Reshaping a minibinder against a Paenibacillus thioredoxin

The starting design is a helical minibinder of 91 residues. It rests its fourth helix, the preceding loop and part of its third helix against the target, a thiol-disulfide isomerase-like thioredoxin from Paenibacillus. Every structure and outcome here comes from computer prediction, and none from laboratory measurement.

Target sequence: MSVVELTSIEEIDSFIEINPLSMLYVSQEDCNVCHAIYPKLKTMLKLYPKLALARVNASQVEEITGRFLIFSVPTILIFLDGREYLREGRFVQFEQLKKQLQLLSDEV

Starting design: SLSRRSRRALRAARRASRAFLAQIEAQGGRATQAEFEAWRRRVLRALEGIPEDSPIRQHLVRTLEGAIIDNIRIFLNGLRGLIEQLLEALR

Folding the sequences together gives this model.
């Protein structure tokens, strides 16, 4: 499973539009919490092959924060059919997230 | 009008936040705690032009209460996006 790195707003908008179920993981380089959470998230997402995962570095794509109203990192955004369905911050409840992802995966 | 006053307040908050982002960039991406607090006070003061019972003002004040110096560049860009959406909605 390869993870897509998105480096522009145009790529991000296209990614959301093309994939029926997608996740954006928004982080930055000097974010220790981001580094701690991402491996757990990636391992968990192997259970949901219909979900397309992409990473965005908020320091490289500064426009993402205004575009999606992001005020801190990490931020997890989940899109269903091009619309934001769910977002999580650094206090991710992984069991709750898994329940939501199972429900969303059953609908695509 | 209340809409005109609210737009003026939002534009003032946007100006203060743009100026602070430029200041941070000129200083190598860092700000002191005192500079951060001065910026937050200036924005909160600008928002006094919006009625106290306005959902717009209440939302912005809650957003600003979550600002921390560690994420200030990300916060300023997010705040700019929020202010721009609010200004569009008030047209």
């Amino acid at each position: 499973m390869s993870v897509v790195e998105l480096t522009s707003i145009e790529e991000i908008d296209s990614f959301i539009e093309i994939n029926p179920l997608s996740m954006l993981y928004v982080s930055q380089e000097d974010c220790n919490v981001c580094h701690a959470i991402y491996p757990k998230l990636k391992t968990m997402l192997k259970l949901y092959p219909k979900l397309a995962l992409a990473r965005v570095n908020a320091s490289q794509v500064e426009e993402i924060t205004g575009r999606f109203l992001i005020f801190s990192v990490p931020t997890i955004l989940i899109f269903l059919d091009g619309r934001e369905y769910l977002r999580e911050g650094r206090f991710v409840q992984f069991e709750q997230l898994k329940k939501q992802l199972q429900l969303l995966s059953d609908e695509v | 009008s209340l809409s005109r006053r609210s737009r003026r307040a939002l534009r003032a908050a946007r100006r203060a936040s743009r100026a602070f982002l430029a200041q941070i960039e000129a200083q190598g991406g860092r700000a002191t705690q005192a500079e951060f607090e001065a910026w937050r006070r200036r924005v909160l003061r600008a928002l006094e032009g919006i009625p106290e019972d306005s959902p717009i003002r209440q939302h912005l004040v809650r957003t600003l209460e979550g600002a921390i110096i560690d994420n200030i560049r990300i916060f300023l860009n997010g705040l700019r996006g929020l202010i721009e959406q609010l200004l569009e909605a008030l047209r």

Binder Ile74 sits among target Thr65, Ile70, Phe71, Ser72 and Val73. Binder Thr63, Phe75 and Leu82 also meet target Phe71, while binder Leu82 and Gln85 lie against target Leu69. Binder Asn71 touches target Ser72, and binder Arg73 forms a salt bridge with target Glu62.

Each step alters the parent sequence, meaning the best design so far. Residues belong to the binder unless marked as the target's.

What happens with Ile74Leu and Leu79Glu? Ile74 fits against target Thr65 and Ile70 through Val73, while Leu79 grazes target Phe71. The pair is expected to reduce affinity and is dropped. No reliable placement emerges for the variant, but altered branching or a charge near the target's aromatic ring could be responsible.

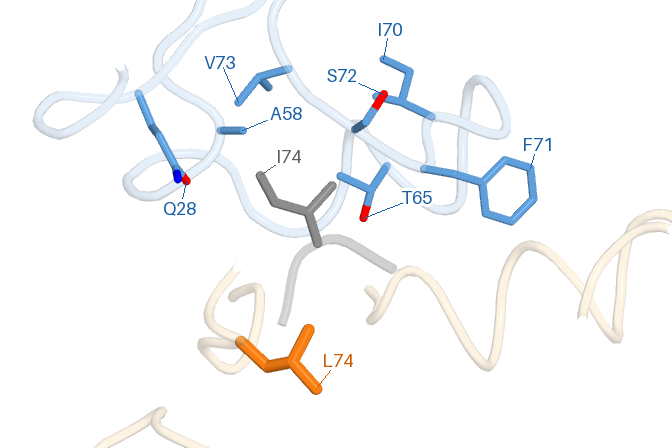
Ile74Leu is overlaid on the parent's pose near target Thr65 and Phe71, with the old side chain gray, the new one orange and target residues blue. Each close-up shows one of several predicted models, with close polar atoms joined by dashes; the text counts only contacts that most of the models share.

How do Thr63Ile and Asn77Arg fare? Thr63, in helix 3, touches target Phe71, and Asn77, in helix 4, only brushes target Glu62, Thr65 and Gly66. This step is predicted to boost binding, and both swaps enter the parent sequence. Ile63 stays against the ring, while Arg77 lies along target Glu62 and takes over the salt bridge from Arg73. Either a more hydrophobic contact or a better placed charge may help.

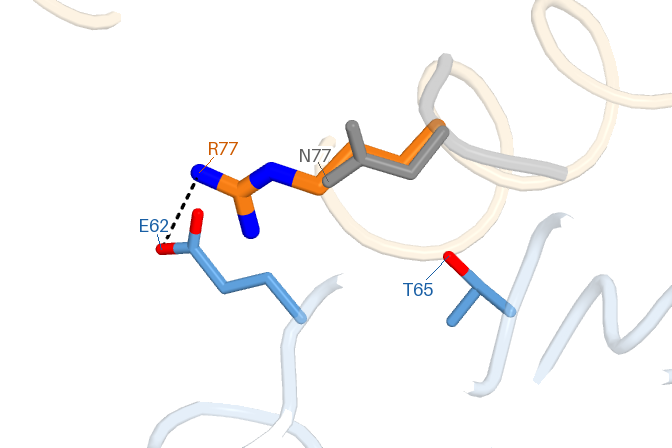
Asn77Arg is shown with target Glu62 and Thr65.

What does Asn71Leu do in the loop? Asn71 touches target Ser72 and hydrogen bonds to the backbone of target Val73. The modelled interaction gets much weaker, so asparagine stays. The new contacts are uncertain, but leucine's side chain cannot form that hydrogen bond, a likely cause.

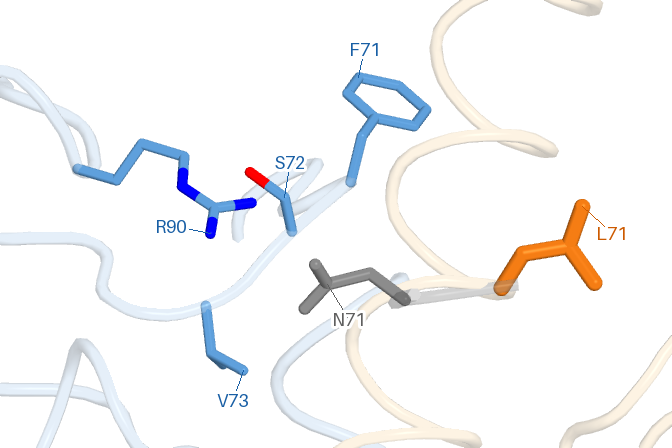
Asn71Leu is overlaid on the parent's pose beside target Ser72 and Val73.

What follows from Gly78Ala in helix 4? Gly78 lies in faint contact with target Thr65, Gly66, Leu69, Ile70 and Phe71. The swap is predicted to diminish binding and is set aside. Alanine presses against target Thr65, Leu69 and Phe71, which suggests that even a methyl group crowds this close approach.

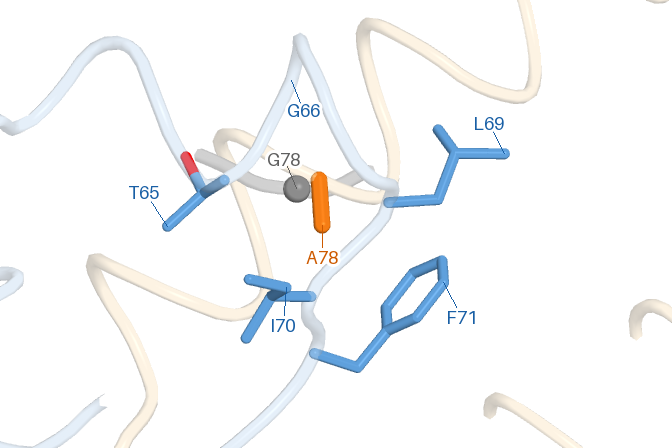
Gly78Ala appears among target Thr65, Leu69 and Phe71.

What about Gly78Arg with Gly81Val? Gly78 faces that same patch, and Gly81, a turn along, skims target Gly66 and Leu69. Together they are expected to reduce affinity sharply, and both glycines remain. The complex cannot be modelled with confidence, plausibly because the added bulk holds the helix off the target.

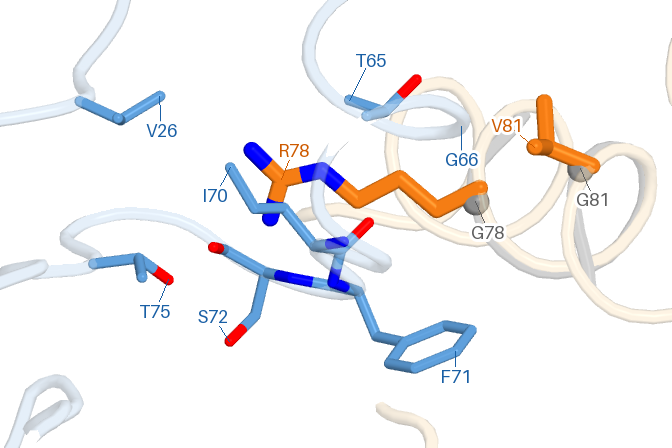
Gly78Arg and Gly81Val are overlaid on the parent's pose near target Thr65, Gly66 and Phe71.

How does Asn71Gln compare? Asn71 holds the loop against target Ser72 and the backbone of target Val73. The swap is expected to enhance affinity greatly and is carried forward. Gln71 keeps both the contact and the hydrogen bond, and also nestles against target Val73. Its extra methylene probably improves reach while preserving the amide that leucine lacks.

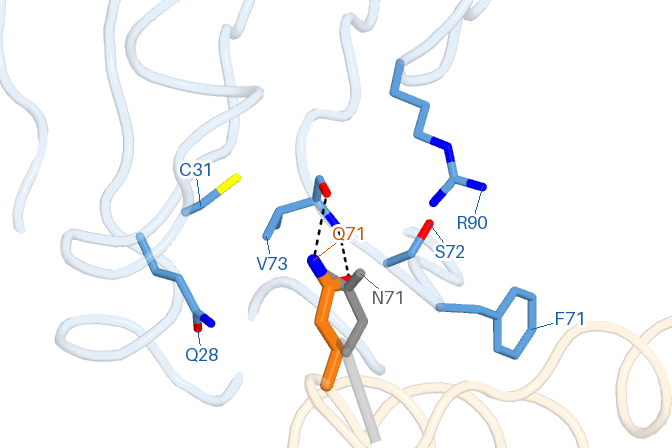
Asn71Gln is shown beside target Ser72 and Val73.

What comes of Arg77Asn and Gln85Ala? Arg77 pairs with target Glu62, and Gln85 rests on target Leu69. The modelled interaction gets weaker, leaving the parent sequence unchanged. Asn77 hardly reaches the target and Ala85 has no lasting contact, although Arg73 regains its salt bridge. Either shortened side chain could account for the loss.

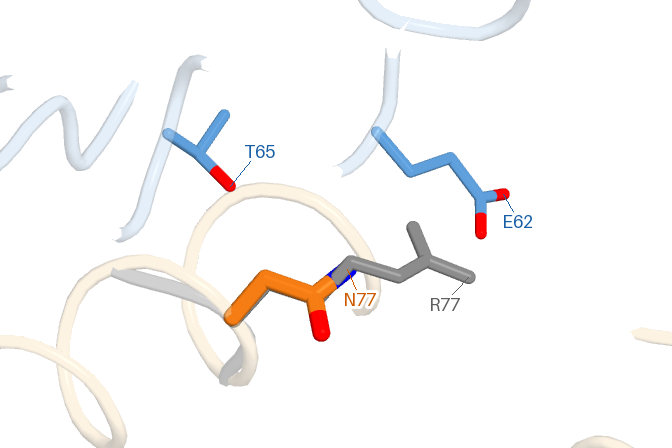
Arg77Asn appears with target Glu62 and Thr65.

Where do Leu79Lys and Leu82Trp lead? In helix 4, Leu79 grazes target Phe71 and Leu82 covers target Leu69 and Phe71. The step is predicted to diminish binding severely and is discarded. With no dependable bound structure, one can only suspect that a charge or a bulky ring suits this hydrophobic patch poorly.

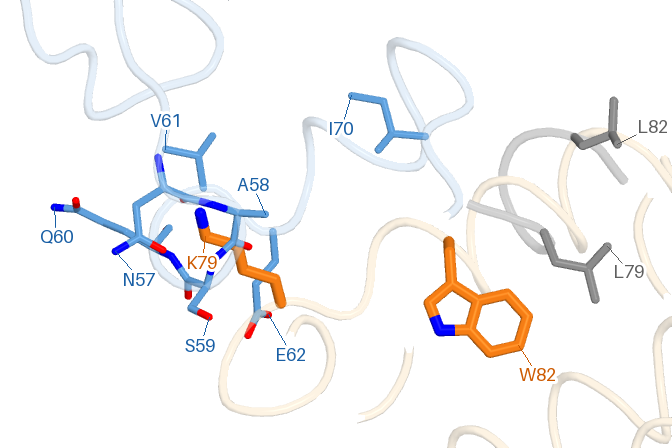
Leu82Trp and Leu79Lys are overlaid on the parent's pose, with target Asn57 through Glu62 and Ile70.

What is the effect of Trp39Phe in helix 2 and Leu60Ile in helix 3? Neither original residue has a lasting target contact. The modelled interaction gets stronger, and the parent sequence takes both swaps. The new residues also stay off the target, but Ile68 in the loop now meets target Ser72. Repacking within the binder may shift that loop.

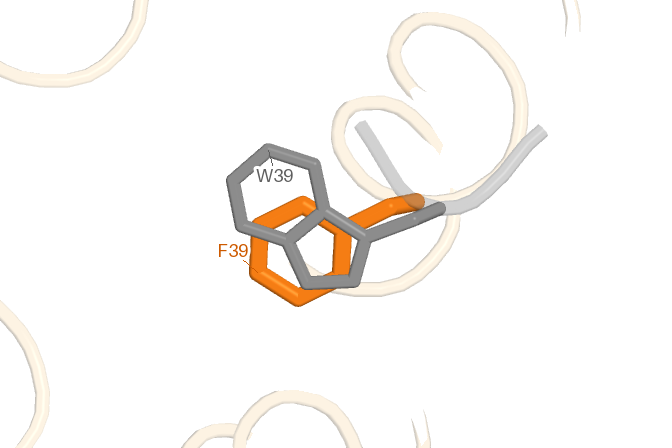
Trp39Phe is shown with no target residue close enough to draw.

How do Ile68Val and Gly81Pro play out? Ile68 touches target Ser72, while Gly81 skims target Gly66 and Leu69. The pair is expected to reduce affinity and is not kept. Val68 retains its contact and Pro81 meets target Gly66, but Ile74 loses target Thr65. Proline, lacking a backbone NH, may distort helix 4.

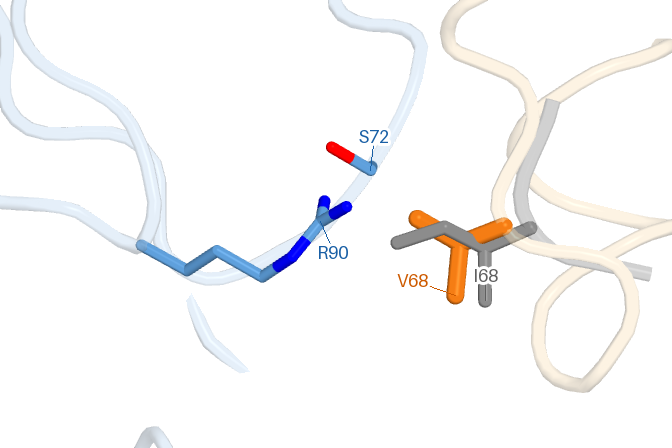
Ile68Val appears beside target Ser72 and Arg90.

What do Ile74Met and Gln85Asp change? Ile74 now contacts target Ala58, Thr65, Phe71, Ser72 and Val73, and Gln85 rests on target Leu69. The modelled interaction becomes far weaker, so neither swap stays. Met74 misses target Ala58, Asp85 scarcely reaches target Leu69, and Arg77 no longer lies snugly along target Glu62. Flexible methionine may fit less well, or the short, charged aspartate may be a poor neighbour for leucine.

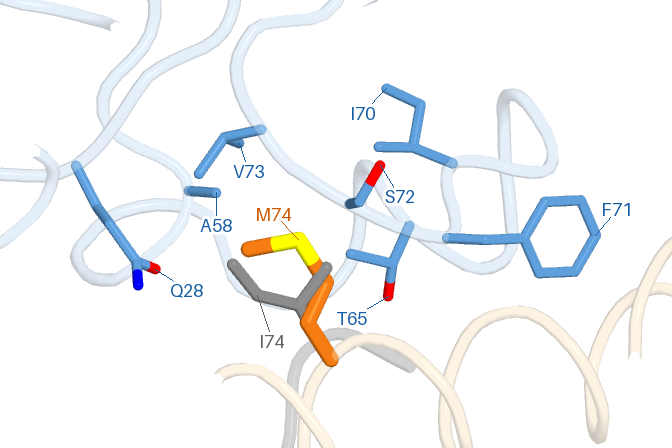
Ile74Met is shown among target Ala58, Thr65, Phe71 and Val73.

And Gln71His together with Gly78Ala? Gln71 touches target Ser72 and bonds to the backbone of target Val73, while Gly78 faces the patch around target Leu69. This step is predicted to diminish binding greatly and is dropped. His71 touches target Val73 without the hydrogen bond, Ala78 presses on target Thr65, Leu69, Ile70 and Phe71, and Ile68 leaves target Ser72. The setback exceeds that of Gly78Ala alone in an earlier parent sequence, suggesting that histidine adds a cost.

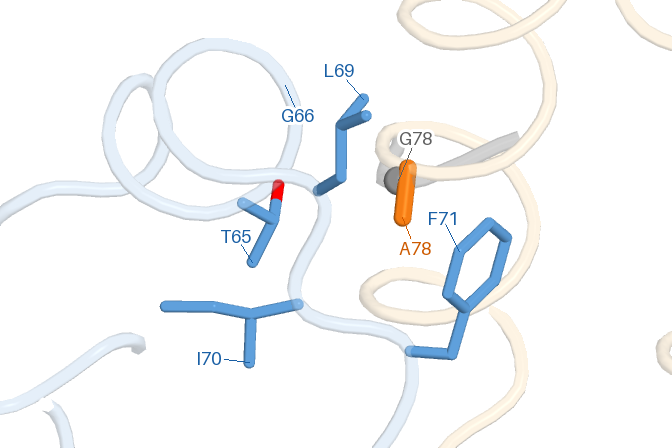
Gly78Ala appears with target Thr65, Leu69, Ile70 and Phe71.

What results from Ala13Ile and Ile24Val in helix 1? Neither original residue engages the target. Predicted binding is essentially unchanged, and the parent sequence stands. The replacements make no steady target contact either, which probably explains the indifference.

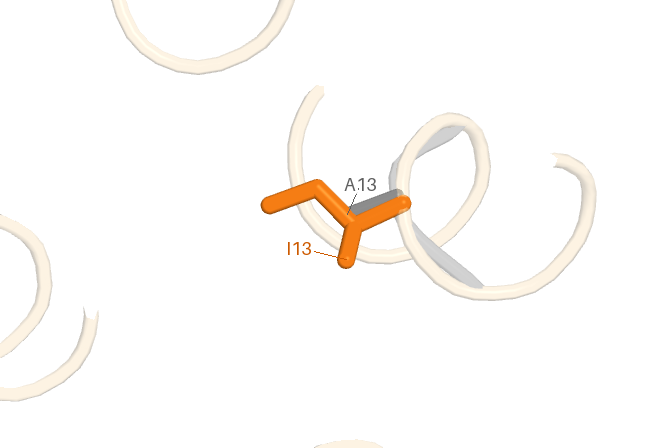
Ala13Ile is shown with no target residue nearby.

How does the design respond to Ile63Gln and Ile68Leu? These isoleucines touch target Phe71 and Ser72, respectively. Expected affinity stays about level, and the swaps are not adopted. Both contacts survive, and Leu68 also reaches target Arg90, while Ile74 loses target Thr65. The positions may be tolerant, or opposing effects may cancel.

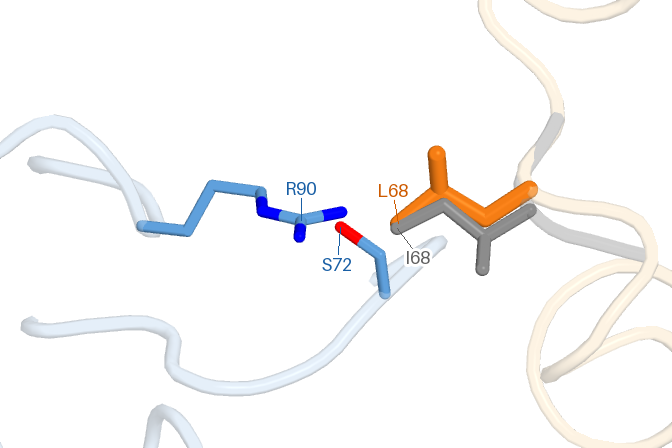
Ile68Leu appears beside target Ser72 and Arg90.

What happens with Arg73Pro and Arg77Gln in helix 4? Arg73 now has no steady target partner, whereas Arg77 pairs with target Glu62. The swaps are predicted to diminish binding and are left behind. Pro73 stays off the target, and Gln77 only brushes it. The missing salt bridge is a likely cause, though proline may also disturb the helix.

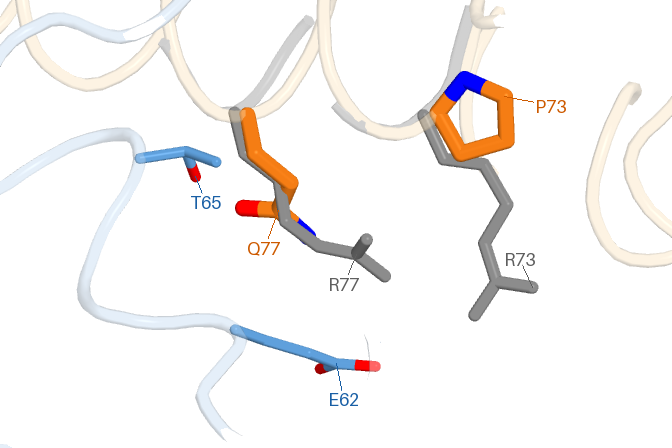
Arg77Gln and Arg73Pro are shown with target Glu62 and Thr65.

What do Ile68Asp and Arg77Asn bring? Ile68 leans on target Ser72, and Arg77 on target Glu62. The modelled interaction weakens, so the parent sequence holds. Asp68 forms a salt bridge with target Arg90, but Asn77 loses target Glu62 and Ile74 loses target Thr65. The new charge pair apparently cannot repay what is given up.

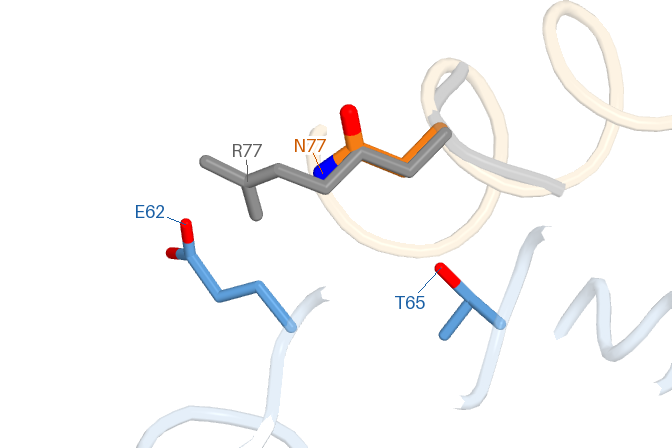
Arg77Asn is shown near target Glu62 and Thr65.

How do Ile63Leu and Gly78Ser turn out? Ile63 rests on target Phe71, and Gly78 lightly meets the patch around target Leu69. They are expected to reduce affinity substantially and are rejected. Leu63 keeps its contact. Ser78 hydrogen bonds to the backbone of target Thr65 and Ile70 and presses on target Thr65, Leu69 and Phe71, while Ile74 loses target Ser72. Crowding at position 78 probably outweighs the new bonds.

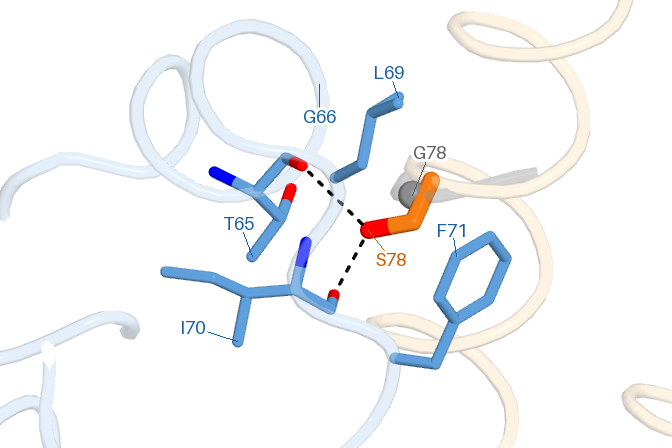
Gly78Ser appears among target Thr65, Leu69, Ile70 and Phe71.

The best design overall carries Trp39Phe, Leu60Ile, Thr63Ile, Asn71Gln and Asn77Arg, and is predicted to bind far more strongly than the start.

Final design: SLSRRSRRALRAARRASRAFLAQIEAQGGRATQAEFEAFRRRVLRALEGIPEDSPIRQHIVRILEGAIIDQIRIFLRGLRGLIEQLLEALR

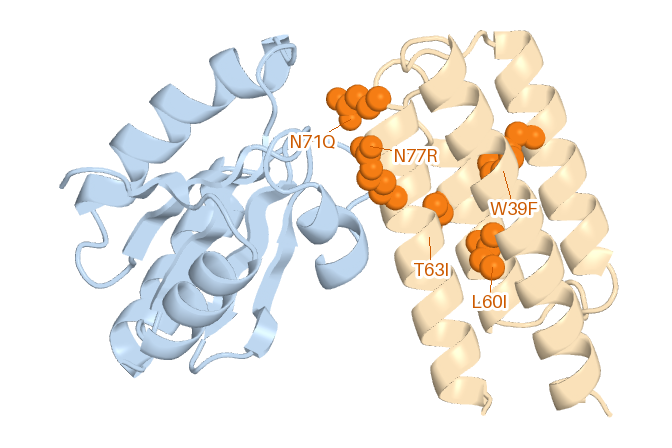
The final complex shows the target in pale blue and the binder in pale orange, with side chains that differ from the start as orange spheres.

Against this target, the predictions favor hydrophobic cover for target Phe71 and Leu69, supplied by Ile74, Phe75, Leu82 and the seemingly more tolerant position 63, with Gln85 alongside. They favor glutamine at binder position 71, whose amide reaches the backbone of target Val73, and glycine at 78, where the helix passes close to the target. Single swaps support those two choices. Arginine at 77 opposite target Glu62, and Phe39 with Ile60 away from the interface, are supported only by paired swaps.

The predictions argue against adding a side chain at 78 or giving up the hydrogen bond at 71. Less certainly, they discourage replacing Ile74, placing charge at 79 or 85, adding bulk at 81 or 82, and putting proline in helix 4.